# Nanobody mutations against a Rhizopus HMG box domain-containing protein

Target sequence: MKTSTRSRSDASKIPRPMNSFMIYRLEKQREIVKECPGANHRDISKIIAKWWKEMSEEEKQSYRTKALMARHEHSQR

Starting nanobody (VHH): EVQLQASGGGFVQPGGSLRLSCAASGATSYFFLPGWFRQAPGKEREFVSAILSGEGDRHYYADSVKGRFTISRDNSKNTVYLQMNSLRAEDTATYYCAWLGRGSGGTIVVYWGQGTQVTVSS

Structure prediction before any mutation:
Amino acid sequence: MKTSTRSRSDASKIPRPMNSFMIYRLEKQREIVKECPGANHRDISKIIAKWWKEMSEEEKQSYRTKALMARHEHSQR
Amino acid sequence: EVQLQASGGGFVQPGGSLRLSCAASGATSYFFLPGWFRQAPGKEREFVSAILSGEGDRHYYADSVKGRFTISRDNSKNTVYLQMNSLRAEDTATYYCAWLGRGSGGTIVVYWGQGTQVTVSS
């Protein structure tokens, strides 16, 4: 992280970077919608949320890494 | 191991009807999206219809088939059907059934059946 002062940017006005679940959900929603255009996004999200809850910490790790990278990019904006 | 058997294709005149079947065997407990796709020669495979299984079944159709095709399923037989009515020449294609399931690591796995040929010719 480059040295930045938090006093110059109000974090409440800058969109938060996606957490690991949000990254996973967006990725899977895109994959499902690609295969089934027009599918109801709420129904898809329920399925994906259930999958996330069932995943092991090892399975989640790549998404945690992506979330750390997204947080790094956000801090440089 | 998951196996999909698609059947019911054939030759038909415009305006006619066909019913396709896709039976799944093996470990199917994680399937959430049985569906039909088609591919005409020289074209990319395209979505036709699917059922999204959640709190209840939701049925989806490509715009080109809405009102003419009906997807249904029989869970006791692990079978999905596609009733195709008012067939047109542009419906000519190899039809593939596909079932989407959850794989290890939270991935999406797609299982494809062998194609069944539908030919609509005047």
């Amino acid at each position: 992280m480059k040295t930045s002062t938090r006093s110059r940017s109000d974090a409440s006005k800058i969109p938060r970077p996606m957490n690991s679940f949000m990254i996973y959900r967006l990725e899977k929603q895109r994959e499902i919608v690609k295969e089934c255009p027009g599918a109801n996004h709420r129904d898809i999200s329920k399925i994906i949320a259930k999958w996330w809850k069932e995943m092991s910490e090892e399975e989640k790790q790549s998404y945690r890494t992506k979330a750390l990278m997204a947080r790094h990019e956000h801090s440089q904006r | 191991e998951v196996q999909l058997q698609a059947s019911g294709g054939g030759f038909v005149q415009p305006g006619g009807s066909l019913r396709l079947s896709c039976a799944a065997s093996g470990a199917t407990s994680y399937f959430f999206l049985p569906g039909w796709f088609r591919q005409a020669p020289g074209k990319e495979r395209e979505f036709v219809s699917a059922i999204l299984s959640g709190e209840g079944d939701r049925h989806y159709y490509a715009d080109s088939v809405k009102g003419r095709f009906t997807i249904s399923r029989d869970n006791s037989k692990n079978t999905v059907y596609l009733q195709m009515n008012s067939l047109r020449a542009e419906d000519t294609a190899t039809y593939y059934c596909a079932w989407l399931g959850r794989g290890s690591g939270g991935t999406i796995v797609v299982y494809w059946g062998q194609g069944t040929q539908v030919t609509v010719s005047s």

The site on the target spans helical residues from Y24 to E59 and a connecting loop, C36 to N40. It combines nonpolar side chains (I32, I47, W51) with acidic ones (E31, E35, D43, E54, E59). Numbering is sequential along each chain, not an antibody scheme.

At the start, binder F32 and I108 lie against target I32 and W51, while binder R58 and R102 form salt bridges with target D43 and E54, respectively. The binder's framework residues F37, F47 and Y60 cover target E35 and the loop.

All structures and binding changes here are computed, with nothing measured at the bench. Each trial is compared with the parent, the best design so far.

## Trial 1: R102->Y + G106->E

This CDR3 pair is predicted to bind much worse, and the parent stays. Binder R102 had touched target W51 and paired with E54, while the glycine backbone hydrogen-bonded to target Y24. The variant cannot be placed reliably, but removing a positive charge and adding a negative one plausibly suits this acidic surface poorly.

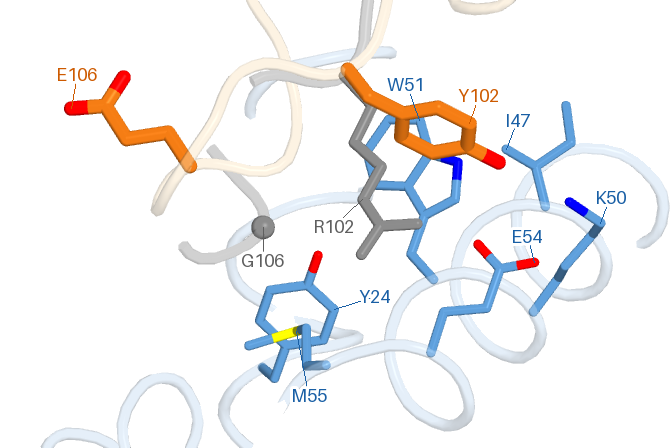
R102->Y + G106->E laid onto the parent's pose near target Y24, W51 and E54, with old side chains gray, new ones orange and target residues blue. Each close-up shows one of several predicted models, with close polar atoms joined by dashes; only those that persist from model to model count as bonds in the text.

## Trial 2: G106->Y + T107->K

These CDR3 mutations come out ahead in the prediction and are carried forward. Binder Y106 keeps the backbone hydrogen bond to target Y24, rests against W51, E54, M55 and E59, and hydrogen-bonds to E54. Binder K107, like the threonine, only grazes target K28. Elsewhere, binder L100 gains target I32 and binder V110 gains target E35, while binder G105 loses its backbone bond to target E59. The tyrosine's broad contact is the likelier cause, though the mutations are not tested separately.

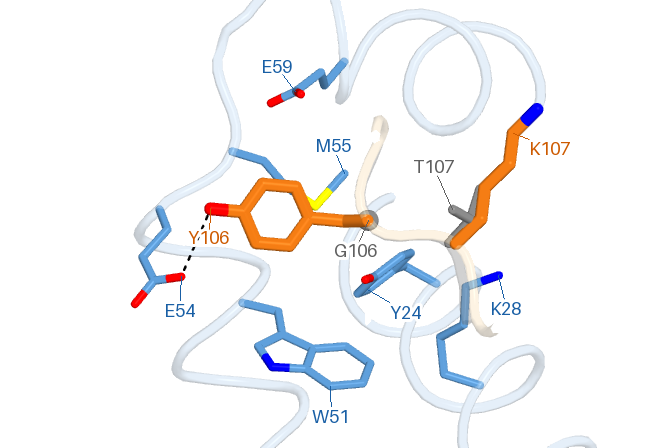
G106->Y + T107->K with target Y24, K28, W51, E54, M55 and E59.

## Trial 3: L33->V + P34->S

The CDR1 pair is predicted to be beneficial, giving a new parent. Binder V33 touches target C36 as leucine did, position 34 has no consistent contact either way, and binder F47 loses target C36. The contacts do not explain the gain; replacing proline may let the backbone settle differently.

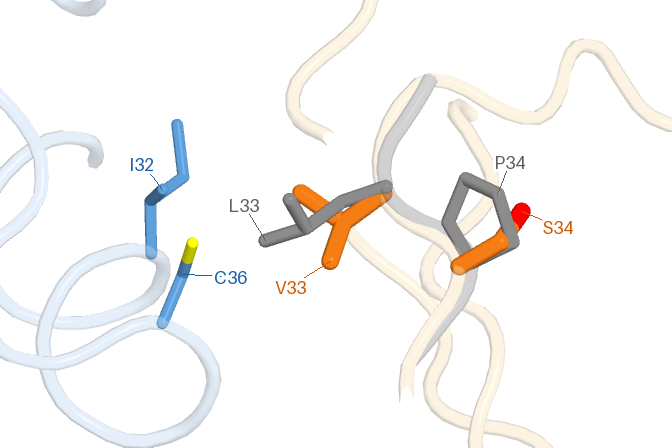
L33->V + P34->S with target I32 and C36.

## Trial 4: L52->S + Y106->N

This variant underperforms badly in silico and is dropped. In CDR2, binder S52 trades leucine's packing against target D43 and I47 for a hydrogen bond to D43. Binder N106 retains only target M55 from the tyrosine's partners, and its backbone bonds to target K28. The pose shifts: CDR1 gains contacts, while binder F37 and F47 leave target E35 and P37. Both smaller, polar side chains probably cover the site too thinly.

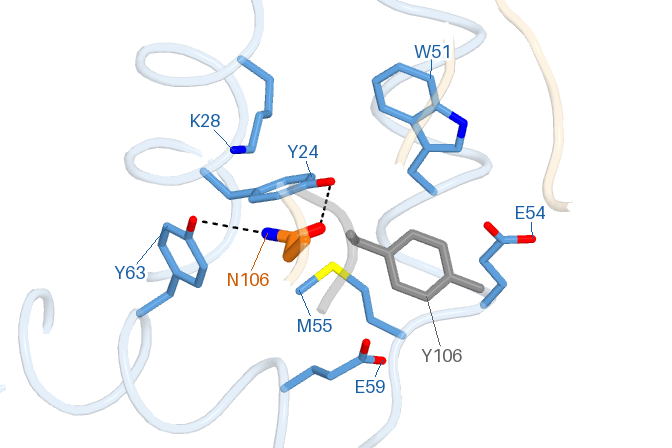
Y106->N with target Y24, K28, W51 and M55.

## Trial 5: L100->G + V110->Y

Predicted binding is worse with these CDR3 mutations, so the parent stands. Binder G100 has no side chain to replace leucine's contact with target E35. Binder Y110 touches target E35 as valine did and adds a hydrogen bond to the target E31 backbone, which may not compensate for the lost packing.

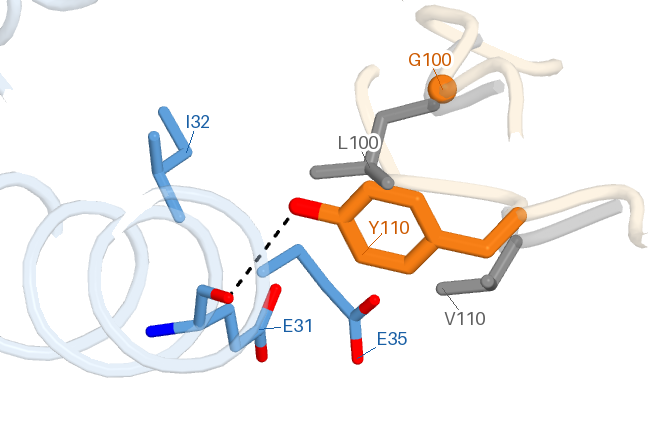
L100->G + V110->Y with target E31, I32 and E35.

## Trial 6: R102->F + Y106->N

The pair comes out far behind in the prediction and is discarded. Binder F102 still meets target W51 but cannot form the salt bridge to E54. Binder N106 hydrogen-bonds to target Y24 and, through its backbone, K28, yet loses the tyrosine's packing. Although binder Y30 gains target W51, neither mutated position now holds target E54, a plausible cost.

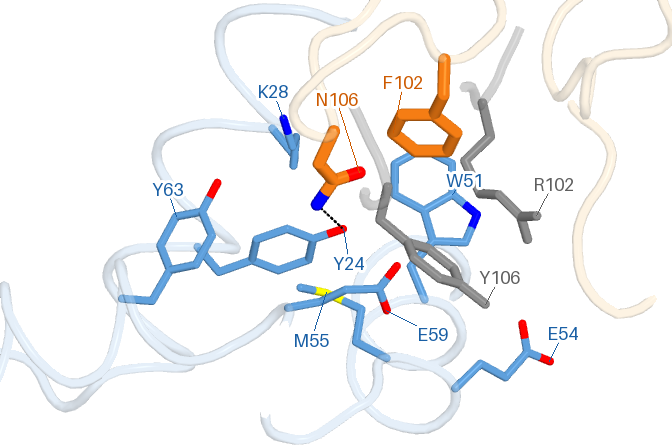
R102->F + Y106->N with target Y24, K28, W51 and E54.

## Trial 7: F32->Y + L100->F

These CDR1 and CDR3 mutations are predicted to be strongly deleterious and are not kept. In the parent, binder F32 lies against target I32 and W51, and binder L100 against target E35. No dependable pose emerges, so crowding by the larger side chains is only a guess.

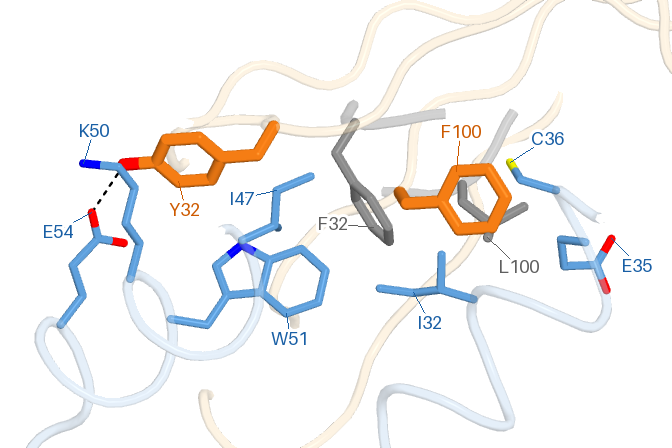
F32->Y + L100->F with target I32, E35 and W51.

## Trial 8: L52->Q + Y106->F

The variant is predicted to bind far worse, leaving the parent in place. Its placement is uncertain. Glutamine puts a polar group where binder L52 met target D43 and I47, and phenylalanine lacks the hydroxyl available to binder Y106 for bonding to target E54. Either could matter.

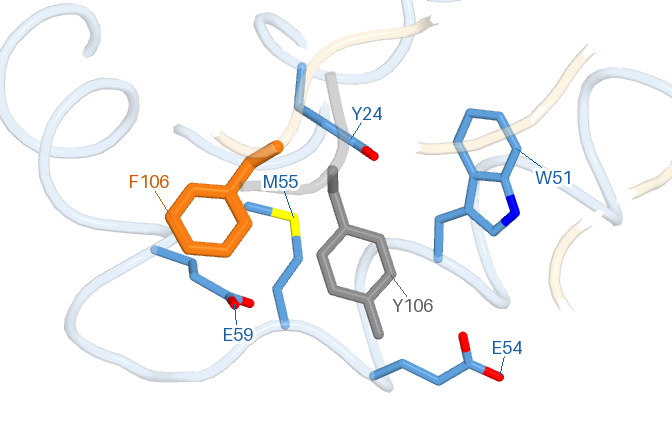
Y106->F with target Y24, W51, E54, M55 and E59.

## Trial 9: F32->V + I108->L

This CDR1 and CDR3 combination outperforms the parent in silico and replaces it. Binder V32 keeps target I32 and W51 and adds I47. Binder L108 keeps target K28, E31 and W51 but gives up I32. Binder Y30, V33 and A50 gain target W51, E35 and C36, respectively, while binder L52 loses target D43. A smaller residue at binder position 32 may let its neighbours sit closer, though the credit belongs to the pair.

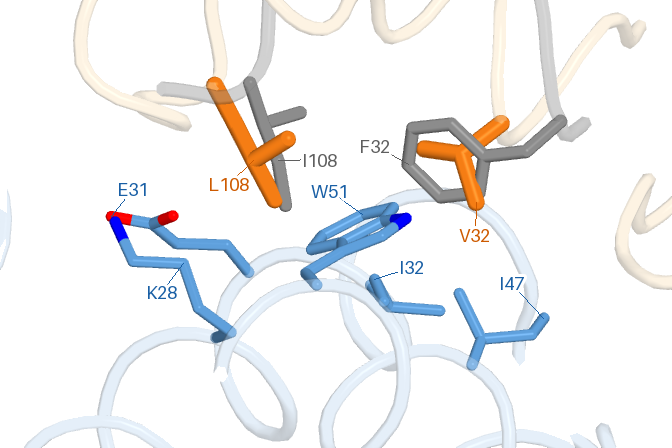
F32->V + I108->L with target K28, E31, I32, I47 and W51.

## Trial 10: V32->L + Y106->N

The prediction puts this variant far behind, and it is set aside. With no trustworthy pose, the fate of binder V32's contacts with target I32, I47 and W51 is unknown. Earlier parents accommodated the larger phenylalanine there, so losing the binder's Y106 ring is the stronger suspect.

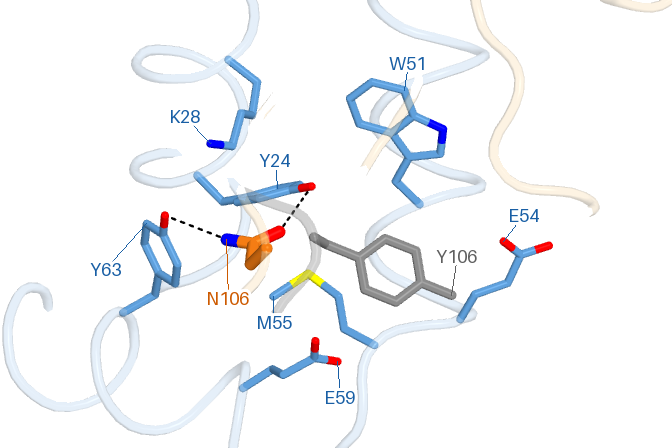
Y106->N with target Y24, W51, E54 and E59.

## Trial 11: Y106->F + L108->W

These CDR3 aromatics underperform by a wide margin in silico; the parent remains. Binder F106 touches only target E59, losing the other packing and the hydrogen bonds to target Y24 and E54. Binder W108 keeps leucine's partners and adds target I32. The missing hydroxyl may loosen the ring, or the bulky tryptophan may displace it.

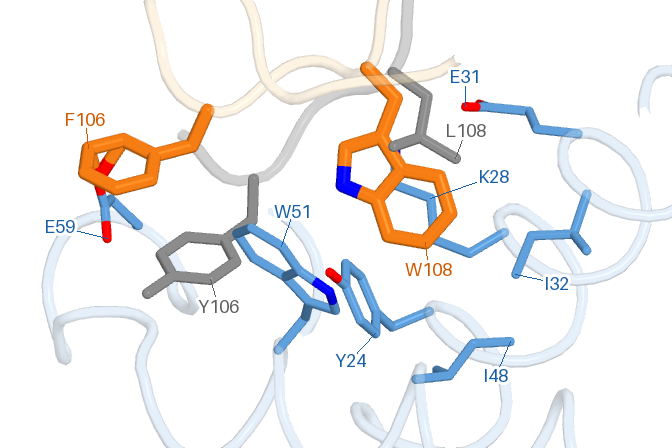
Y106->F + L108->W with target Y24, K28, I32, W51 and E59.

## Trial 12: G54->P + R102->E

Much worse binding is predicted, and neither mutation is kept. In CDR2, binder P54 presses against target I47, which glycine hardly reached. Binder E102 touches and hydrogen-bonds to target W51, but the salt bridge to target E54 disappears, as does binder Y106's backbone bond to target Y24. Charge reversal beside an acidic residue probably outweighs the added contacts.

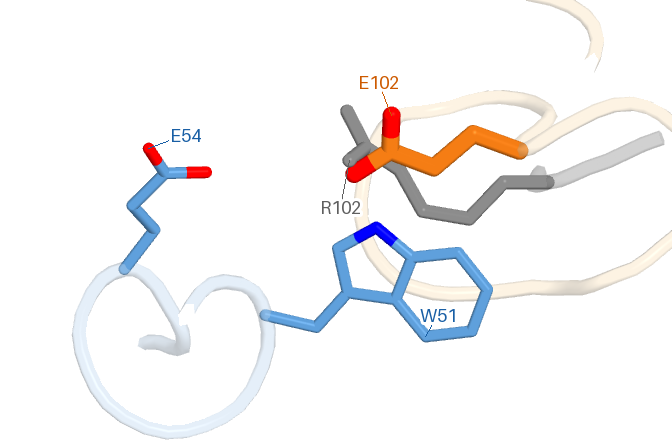
R102->E with target W51 and E54.

## Trial 13: V33->R + R102->L

This pair is predicted to be highly deleterious and is dropped. The variant has no well-defined pose. Arginine brings a long, charged chain to where binder V33 fitted against target E35 and C36, while binder L102 cannot pair with target E54. Adding positive charge in CDR1 apparently does not make up for removing it from CDR3.

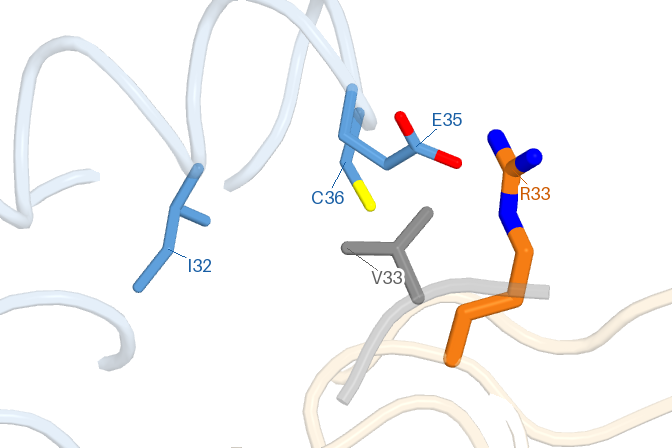
V33->R with target I32, E35 and C36.

## Trial 14: R58->N + V110->I

The variant comes out behind in the prediction, so the parent is retained. In CDR2, binder N58 scarcely reaches target D43, arginine's salt-bridge partner. Binder I110 touches target E35 as valine did. Binder L108 gains target I32, and binder V32 loses target I47. The missing charge pair is the simplest explanation.

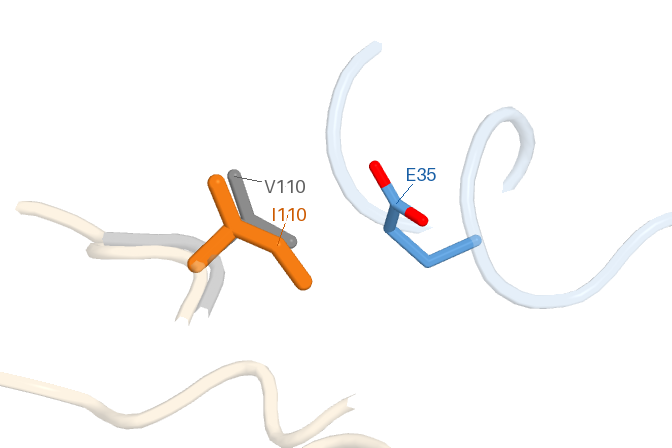
V110->I with target E35.

## Trial 15: V33->G + R102->W

In silico, this combination underperforms severely and is discarded. Its binding geometry is unresolved. Glycine removes the binder side chain that met target E35 and C36, and tryptophan offers bulk but no charge for target E54; both losses may contribute.

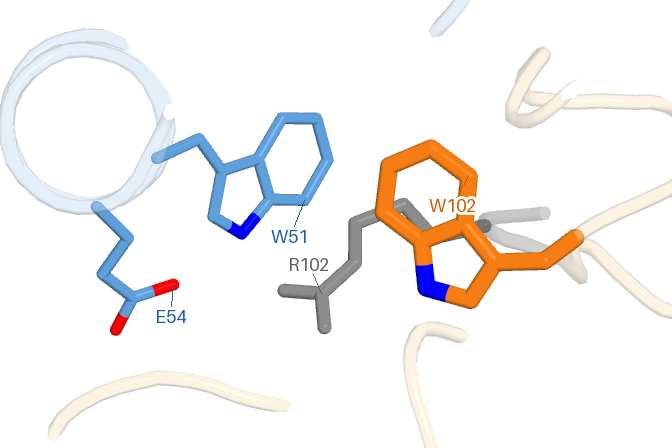
R102->W laid onto the parent's pose, with target W51 and E54.

## Trial 16: G105->I + L108->T

These CDR3 mutations are predicted to bind much worse and go no further. Binder I105 rests on target E59, which glycine only brushed. Binder T108 keeps target W51 and hydrogen-bonds to E31, but loses leucine's packing against K28 and E31. Binder Y106 also loses its backbone bond to target Y24, suggesting that the β-branched replacements disturb the loop.

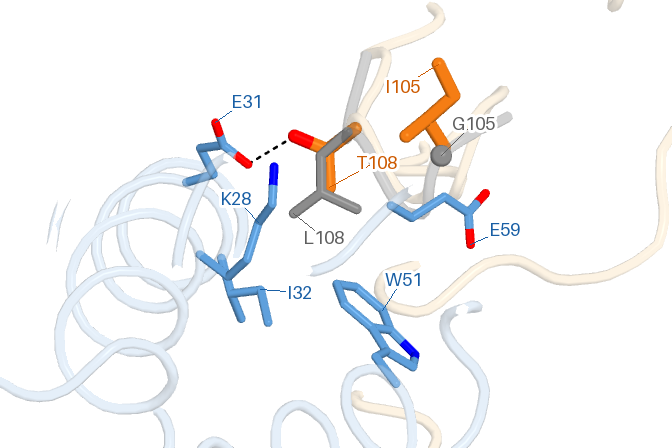
G105->I + L108->T with target K28, E31, W51 and E59.

## Trial 17: G54->E + L100->Y

The pair falls far behind in the prediction, and the parent holds. No reliable pose is available to explain why. Binder G54 had skimmed target I47, and binder L100 lay against target I32 and E35. Extra negative charge may be repelled, and tyrosine may be too large for leucine's space.

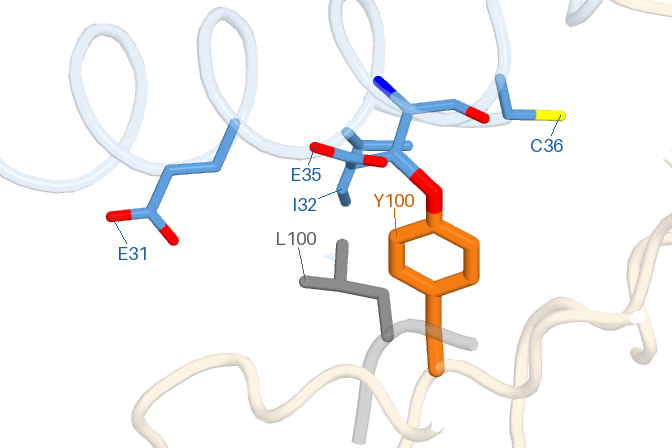
L100->Y with target E31, I32, E35 and C36.

## Trial 18: Y106->D + L108->I

A strongly deleterious effect is predicted, so the parent is unchanged. Binder I108 keeps leucine's partners. Binder D106 loses the tyrosine's contacts, hydrogen-bonds instead to target Y63 and, by its backbone, K28, and sits near the like charge of target E27. Binder Y30 also leaves target W51. Lost packing and repulsion are plausible causes.

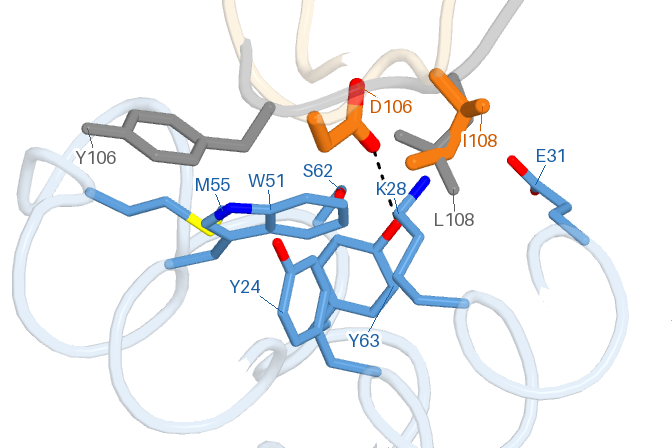
Y106->D + L108->I with target Y24, K28, E31, W51 and Y63.

## Trial 19: Y106->W + L108->I

This variant greatly underperforms in silico and is not adopted. Binder I108 again preserves its contacts, and binder W106 covers the same target residues as tyrosine. However, its backbone bond moves from target Y24 to K28, and its other hydrogen bond from target E54 to E59. Binder L52 and Y60 gain contacts with target D43. The switched bonds may matter, but the contacts poorly explain so large a drop.

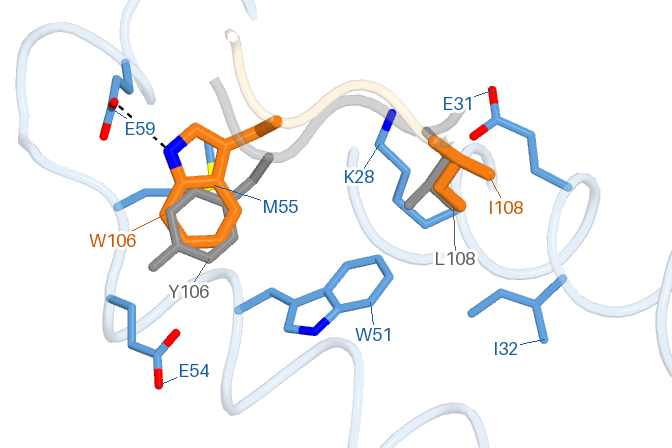
Y106->W + L108->I with target K28, W51, E54, M55 and E59.

## Final design and what the target favors

The best design comes from trial 9 and carries F32->V + L33->V + P34->S + G106->Y + T107->K + I108->L. It is predicted to bind far better than the start, with a confidently modelled interface.

Final sequence: EVQLQASGGGFVQPGGSLRLSCAASGATSYFVVSGWFRQAPGKEREFVSAILSGEGDRHYYADSVKGRFTISRDNSKNTVYLQMNSLRAEDTATYYCAWLGRGSGYKLVVYWGQGTQVTVSS

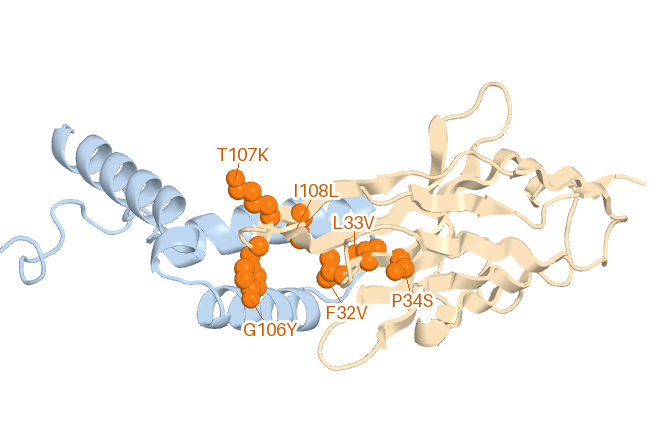
The whole final complex, with the target pale blue, the binder pale orange and side chains that differ from the start as orange spheres.

Because every trial pairs mutations, preferences at single positions are inferences. The predictions favor a CDR3 that holds target W51 and E54 together. Binder Y106 supplies a ring and hydrogen bonds to target Y24 and E54, while binder R102 supplies packing and a salt bridge. Binder R58 provides a matching positive charge for target D43.

Around target I32, E35, C36, I47 and W51, they favor modest aliphatic side chains: valine at binder positions 32, 33 and 110, and leucine at 52, 100 and 108. The binder's framework aromatics F37, F47 and Y60 cover target E35 and the adjoining loop, although no trial varies them.

The predictions argue against replacing binder Y106, even with another aromatic, removing either arginine, or adding acidic residues near this acidic site. They also disfavor large aromatics at binder positions 100 and 108, and exchanging the packing leucines for glycine or polar residues, even when the variant gains a hydrogen bond.